Client: The site I'm asking about has a glutamate on a helix, right beside a run of hydrophobic residues. It belongs to an acyl-CoA thioesterase from an Acidobacteriota bacterium, and the binder is a nanobody, numbered sequentially like the target.

Target sequence: MRRAVTAVRVRYPEVDRMGVVHHTHFFVWFEIGRTELLRHLGCTYAELEEQGIFMPVVEVFCRYRSPARYDELLEVETALQEVSISRVAFSYHLRRTGSDRVLAEGRTVHATVNRGGEVIRLPVTYRDLLSRP

Starting nanobody: QVQLQESGGGLVQAGGSLRLSCAASGTIFLILDMGWYRQAPGKEREFVATIGLAGTTSYADSVKGRFTISRDNAKNTVYLQMNSLKPEDTAVYYCAVWAILEGSGGRVKPYWGQGTQVTVSS

Structure prediction before any mutation:
């Protein structure tokens, strides 16, 4: 339950002459994946904002294994890796649809902050919700 | 290093509109989130809006439906379209970006503009 698979199609035009996607576009797909995961869990960015909770990215990691190419259909598998007092971390595995071969894997770390940008404790109700099996 | 150039502030009557722009330049590997904050006299700085690399937006309740954030990734520029302005929107508006610099090893840091004044008269 703490993971979701999101389909994305390679459509962004920063491919090189060989039709290969620039590696920084994987972070676009990671954002799509975590947004959908949170929606799936009933804990959307919009709901958190209403409660004064914001989660800016403070660290990223991506390991590139194989290129992605224009017009491929890919799947971003996104999982909650860690939910702590003031941080939330996601992991990502990118694959072509129908393949178990990982093209890229990644991680993002997010701080929990208030409307003023100050680090806050993630309320226990949200820590419990995001930690559920 | 990152430089943020804000523009578009000014004086406007209540009910009017303004569009803020903020262009980021420097030794940037990637800009993740971009956003706007504001600070009125005697108040703490407050969140207005953010937009992620994929276009995911967040808004403060006080501006929802009136303000629209957008970004142009090719120009490293974020915009804030402010409609139906009210006197309580009067503030200095600060651009913010969360970016990775070339050679930083994946660490994301916030960078802030100098601010642009928005004044809404009744």
């Amino acid at each position: 339950m703490r993971r979701a698979v999101t389909a994305v199609r390679v459509r962004y035009p920063e491919v090189d002459r060989m039709g290969v996607v620039h590696h920084t576009h994987f972070f676009v797909w990671f954002e799509i994946g975590r947004t959908e995961l949170l929606r799936h869990l009933g804990c959307t960015y919009a709901e958190l904002e209403e409660q004064g909770i914001f989660m800016p990215v403070v660290e990223v990691f991506c390991r590139y294994r194989s290129p992605a190419r224009y017009d491929e259909l890919l799947e971003v598998e996104t999982a909650l890796q860690e939910v702590s007092i003031s941080r939330v971390a996601f992991s990502y595995h990118l694959r072509r649809t129908g393949s178990d071969r990982v093209l890229a894997e990644g991680r993002t770390v997010h701080a929990t902050v208030n409307r003023g940008g100050e680090v806050i404790r993630l309320p226990v109700t949200y820590r419990d919700l995001l930690s559920r099996p | 290093q990152v430089q943020l150039q804000e523009s578009g502030g000014g004086l406007v009557q209540a009910g009017g509109s303004l569009r803020l722009s903020c262009a980021a330049s420097g030794t940037i590997f990637l800009i993740l989130d971009m956003g706007w904050y504001r600070q009125a006299p005697g108040k703490e700085r407050e969140f207005v809006a953010t937009i992620g690399l994929a276009g995911t937006t967040s808004y403060a309740d006080s501006v929802k439906g009136r303000f629209t954030i957008s970004r142009d990734n090719a120009k490293n520029t974020v915009y804030l379209q402010m409609n139906s302005l009210k006197p309580e929107d009067t503030a200095v508006y600060y651009c913010a970006v969360w970016a990775i610099l070339e050679g930083s090893g994946g660490r994301v840091k916030p960078y802030w503009g100098q601010g642009t004044q928005v004044t809404v008269s009744s």

Consultant: That is the target's Glu31. In the starting model, the nanobody's CDR2 gathers around it, CDR1 covers the nearby Thr24 and Phe27, and CDR3 pairs with the strand from Val58 to Val60. All structures and outcomes here come from structure prediction, with no binding measured.

Client: Taking that design as the incumbent, what does Ala54Gly+Thr56Arg do?

Consultant: It is predicted to weaken binding. In the incumbent, both CDR2 residues hydrogen-bond to the target's Glu31, and Ala54 also rests on Val28. Glycine removes a methyl group and arginine a hydroxyl, but the variant has no reliable placement, so its new contacts are unknown.

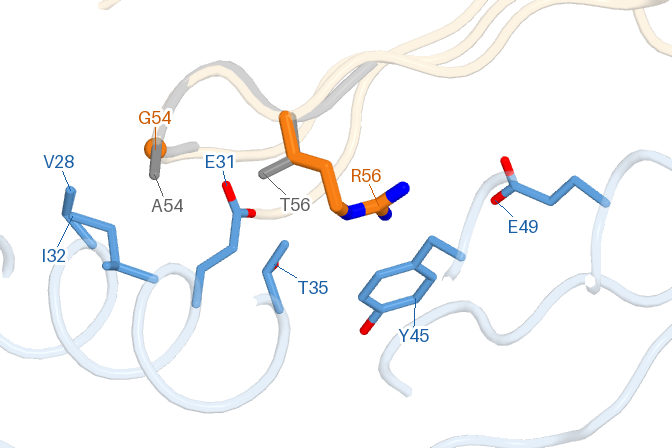
Ala54Gly+Thr56Arg near the target's Val28, Glu31 and Glu49, with old side chains gray, new ones orange and target residues blue. Only one of the repeated predictions is pictured each time, with dashes for its possible hydrogen bonds; the text counts only contacts that most of the models share.

Client: And Phe29Gly+Asp33Pro, in CDR1?

Consultant: Predicted affinity is lower, and the pose is uncertain. Proline removes Asp33's negative charge from beside the target's Glu31, but constrains the backbone, while glycine gives up the ring lying against the target's Thr24. Either cost might outweigh the relief.

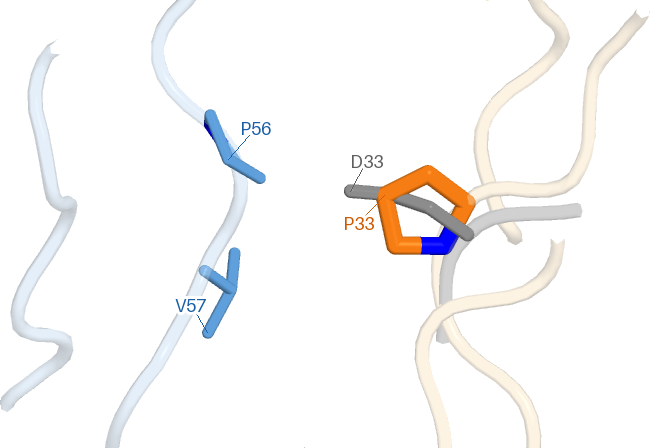
Asp33Pro beside the target's Pro56 and Val57.

Client: How about Phe29Tyr+Ser58Tyr?

Consultant: It scores below the incumbent. Position 29 stays aromatic, but Ser58, a small CDR2 residue hydrogen-bonded to the target's Glu49, becomes a large ring. Crowding is possible, though the model is too unsure to show it.

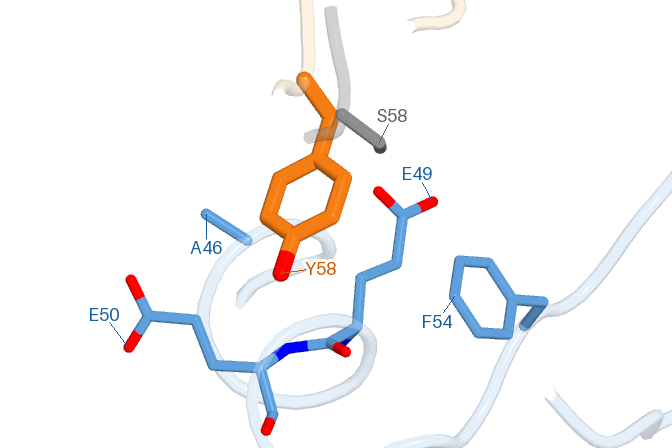
Ser58Tyr with the target's Glu49, Glu50 and Phe54.

Client: What about Gly55Gln+Ser58Tyr?

Consultant: This also underperforms in silico, without a dependable pose. Gly55 in CDR2 only grazes the target's Glu31. Ser58Tyr has now lost with different partners, which casts suspicion on it without isolating it.

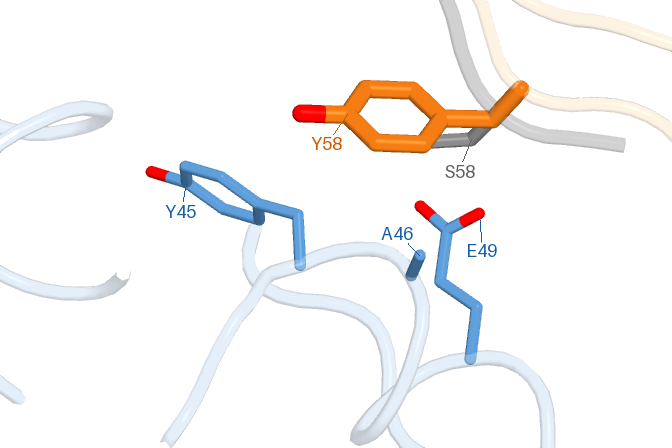
Ser58Tyr with the target's Tyr45, Ala46 and Glu49.

Client: What happens with Asp33Glu+Val108Ile?

Consultant: Predicted binding is weaker. Glutamate keeps the negative charge that sits near the target's Glu31. Val108 in CDR3 lies against target residues 57 to 59, with a backbone hydrogen bond to Val58. Each edit adds just one carbon, and no trustworthy contacts emerge to explain the loss.

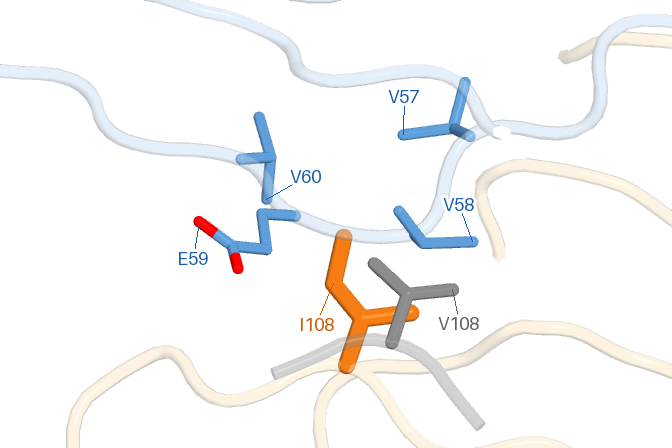
Val108Ile along the target's Val57 to Val60.

Client: And Asp33Asn+Ala54Tyr?

Consultant: That scores far below the incumbent. Asparagine neutralizes position 33, but tyrosine puts a bulky ring where alanine nestles against the target's Val28 and Glu31. I suspect a lack of room, although the variant's placement is unresolved.

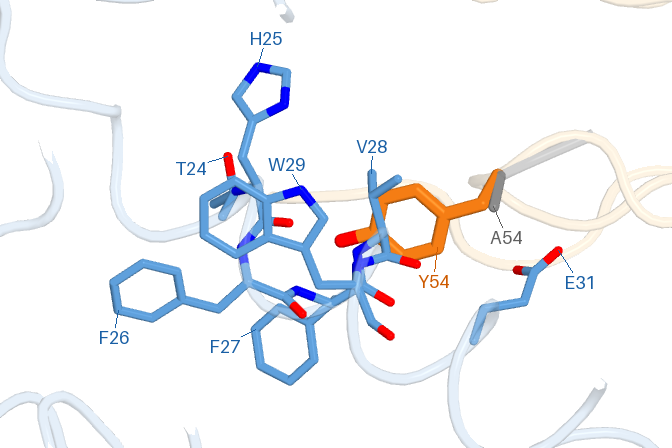
Ala54Tyr laid onto the earlier design's pose, near the target's Phe27, Val28 and Glu31.

Client: What does Leu32Phe+Leu53Arg give?

Consultant: Lower predicted affinity, with no convincing arrangement. Leu32 in CDR1 contacts the target's Val57, while Leu53 in CDR2 covers Phe27 and Val28. Arginine would bring charge onto that oily patch, and phenylalanine may fit differently from leucine.

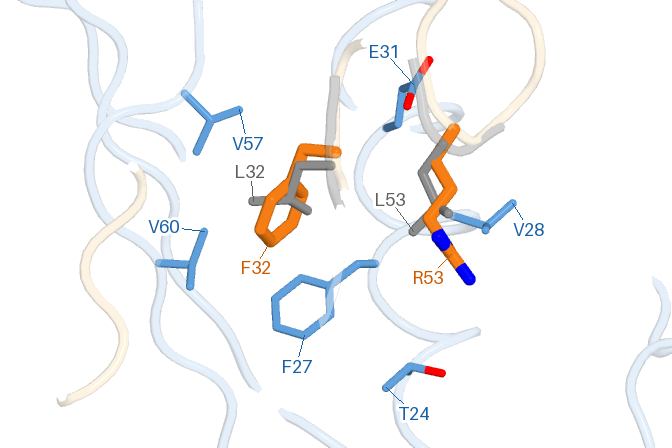
Leu32Phe+Leu53Arg with the target's Phe27, Val28, Glu31 and Val57.

Client: How does Asp33Glu+Ala54Asn fare?

Consultant: It underperforms badly in silico, and again the pose is unsettled. Position 33 stays acidic, while 54 becomes larger and polar. As with tyrosine, the alanine's spot against the target helix may be too tight.

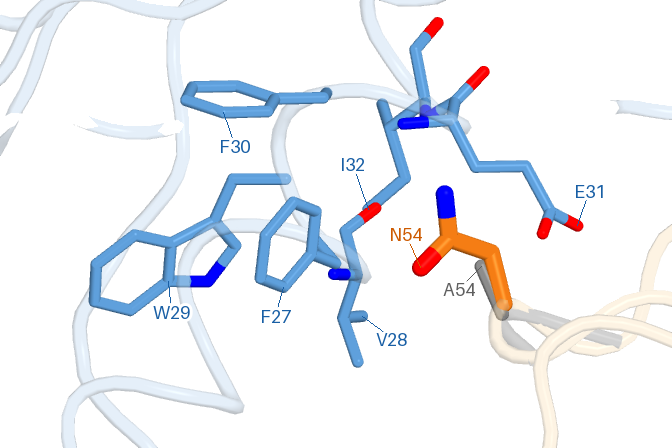
Ala54Asn laid onto the earlier design's pose, beside the target's Val28, Glu31 and Ile32.

Client: And Leu53Lys+Val108Arg?

Consultant: Predicted binding is much weaker. The originals cover the target's Phe27 and Val28 on the helix and Val57 and Val58 at the strand. Charging both hydrophobic contacts is plausibly costly, but there is no firm pose to confirm that.

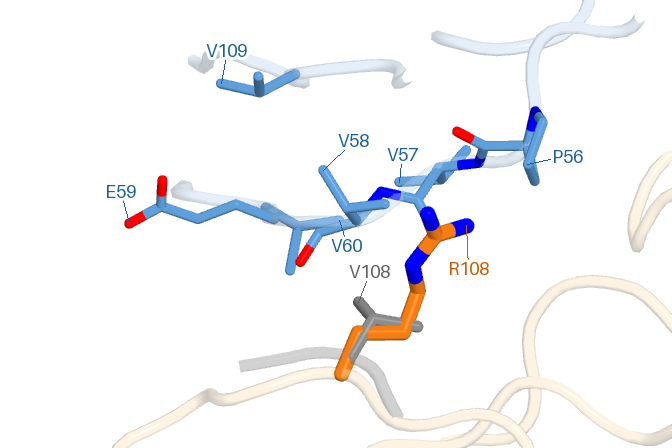
Val108Arg laid onto the earlier design's pose, along the target's Pro56 to Val60.

Client: What about Ala54Arg+Val108Lys?

Consultant: Predicted affinity is far lower, with the placement in doubt. The target's Glu31 and Glu59 are close to these positions, yet nearby acids evidently don't guarantee that positive charges help. Long side chains may simply not fit where compact ones sat.

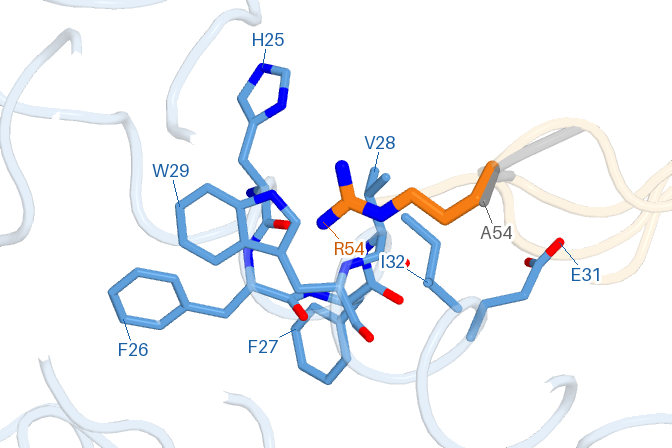
Ala54Arg laid onto the earlier design's pose, near the target's Val28, Glu31 and Ile32.

Client: And Ser58Thr+Val108Ile?

Consultant: The pair is predicted to weaken binding. Threonine retains a hydroxyl that could meet the target's Glu49, and isoleucine stays hydrophobic beside the strand. The model cannot place the variant reliably, so the loss goes unexplained.

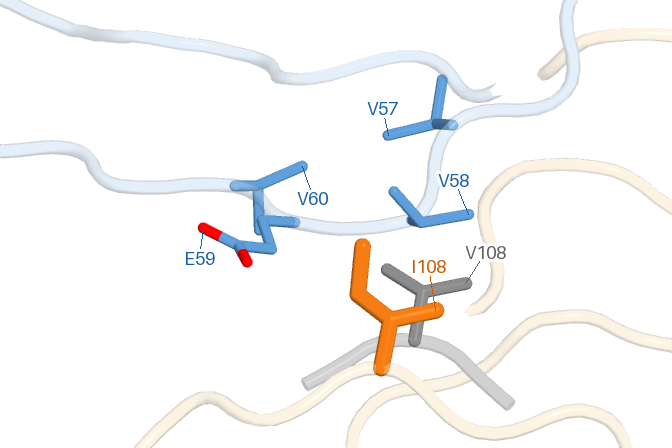
Val108Ile beside the target's Val57, Val58 and Glu59.

Client: What comes of Ile100Leu+Arg107Lys, in CDR3?

Consultant: It scores far above the incumbent and replaces it. Leu100 keeps isoleucine's contact with the target's Val60. Arg107 only brushed Val58, whereas Lys107 lies against Glu59 and forms a salt bridge with it. That bridge is an attractive explanation, but the leucine may contribute too. The gain comes despite the nanobody's Asp61 now approaching the target's like-charged Glu50.

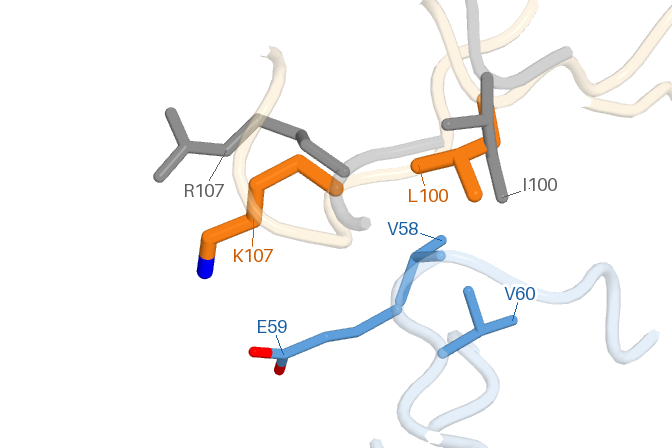
Ile100Leu+Arg107Lys with the target's Val58, Glu59 and Val60.

Client: On that background, what does Gly52Arg+Thr56Tyr do?

Consultant: It is predicted to strengthen binding, so both CDR2 edits join the incumbent. Gly52 hardly reached the target's Glu31; Arg52 rests against Glu31 and Tyr45, and salt-bridges to Glu31 and Glu49. Tyr56 trades threonine's hydrogen bond for a ring lying over Glu31, Ile32 and Thr35. Charge pairing and broader packing probably both help.

Elsewhere, the nanobody's Asp33 loses its unfavorable approach to Glu31 and meets the target's Pro56. Its framework Phe47 gains a backbone hydrogen bond to the target's Arg115, while Ala54 loses contact with Val28.

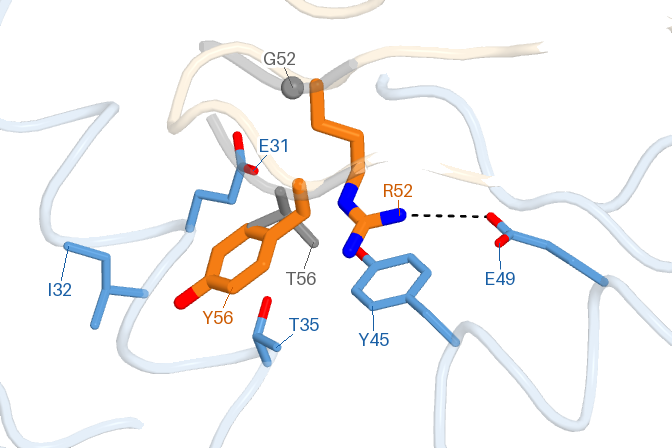
Gly52Arg+Thr56Tyr with the target's Glu31, Ile32, Thr35, Tyr45 and Glu49.

Client: And then Arg52Leu+Tyr56Ser?

Consultant: Predicted binding is far weaker. Leu52 still contacts the target's Glu31 and Tyr45 but cannot form salt bridges, and Ser56 scarcely reaches the helix. The nanobody's Asp33 also loses the target's Pro56 and its hydrogen bond to the Val57 backbone, and Lys107 loses its bridge to Glu59. Filling position 52 seems insufficient, at least with the ring at 56 gone.

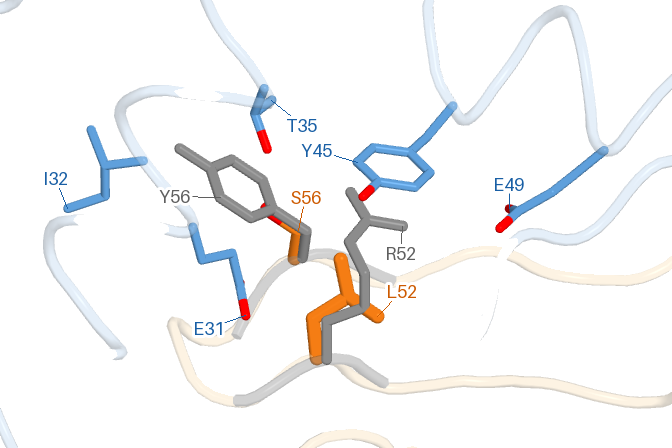
Arg52Leu+Tyr56Ser with the target's Glu31, Thr35, Tyr45 and Glu49.

Client: How about Tyr56Trp+Lys107Glu?

Consultant: That underperforms the incumbent in silico. Tryptophan keeps only the target's Thr35 from tyrosine's footprint, so a bigger ring covers less here. Glu107 gives up the bridge to Glu59, which would be expected to repel it, and just skims Val58. The nanobody's Phe29 gains contact with the target's Phe27, but Asp33 loses Pro56 and Val57, and Phe47 loses its hydrogen bond to Arg115.

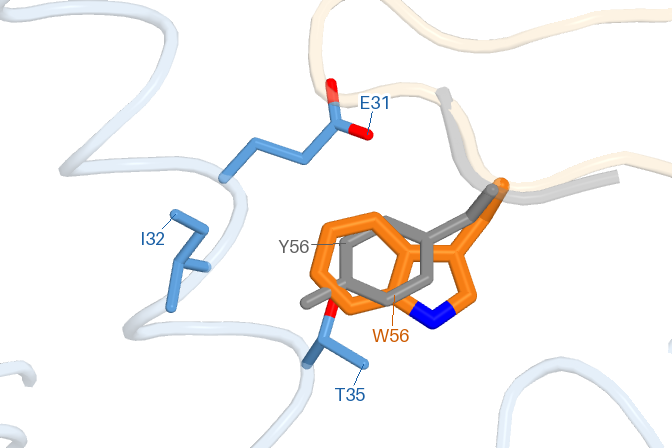
Tyr56Trp with the target's Glu31, Ile32 and Thr35.

Client: And Arg52Gly+Gly106Leu?

Consultant: Predicted affinity is lower. Glycine at 52 forfeits the bridges to the target's Glu31 and Glu49. Leu106 in CDR3 keeps glycine's backbone hydrogen bond to Val60 and adds contact with Phe61, but the nanobody's Leu100 comes off Val60 and Asp33 off Pro56. Losing the arginine likely matters, though the leucine could share the blame.

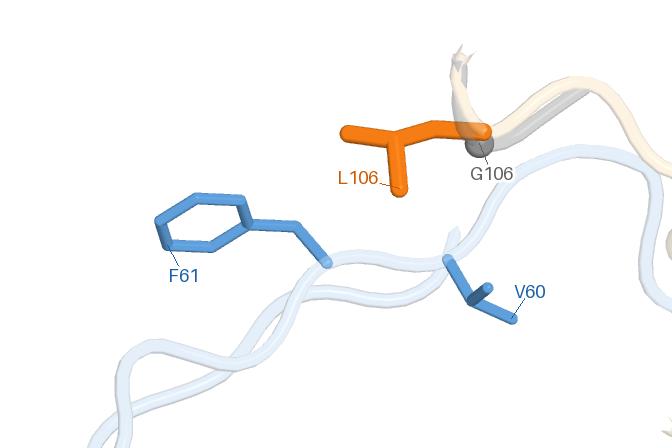
Gly106Leu with the target's Val60 and Phe61.

Client: Which design is best overall?

Consultant: The incumbent, carrying Gly52Arg+Thr56Tyr+Ile100Leu+Arg107Lys. Its predicted binding is far stronger than the starting design's, and its interface is modelled with confidence.

Final nanobody: QVQLQESGGGLVQAGGSLRLSCAASGTIFLILDMGWYRQAPGKEREFVATIRLAGYTSYADSVKGRFTISRDNAKNTVYLQMNSLKPEDTAVYYCAVWALLEGSGGKVKPYWGQGTQVTVSS

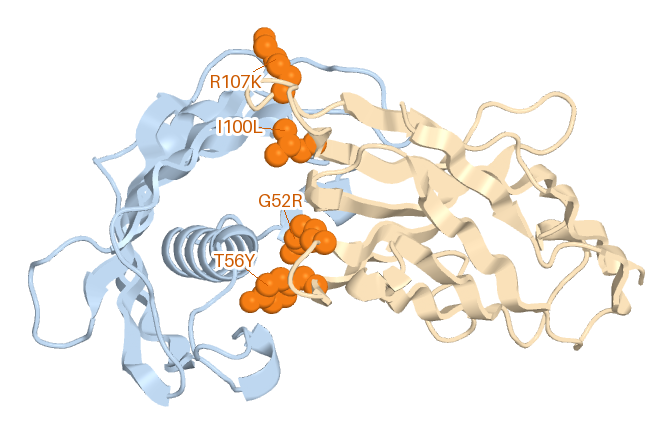
The whole final complex, with the target pale blue, the nanobody pale orange and side chains that differ from the start as orange spheres.

Client: So what does this target want from a binder?

Consultant: The predictions favor positive charges placed to reach its glutamates: the nanobody's Arg52 between the target's Glu31 and Glu49, and Lys107 against Glu59. They also favor Tyr56 across the target helix, a small Ala54 beside Glu31, and Ser58 hydrogen-bonded to Glu49.

The hydrophobic surface is matched by the nanobody's Phe29 at the target's His23 and Thr24, Leu30 and Leu53 at Phe27, Leu32 at Val57, Trp98 at Pro56 and Leu100 at Val60. Gly106 and a compact Val108 pair with the target strand through their backbones. From the framework, Phe47 meets the target's Phe54 and Arg115, and Lys64 bridges to Glu50.

Since every edit came with a partner, the preferences at single positions remain inferences. With that caveat, the predictions favor avoiding larger side chains at nanobody positions 54 and 58, charge at 53 and 108, an acid at 107, and the loss of arginine at 52 or tyrosine at 56.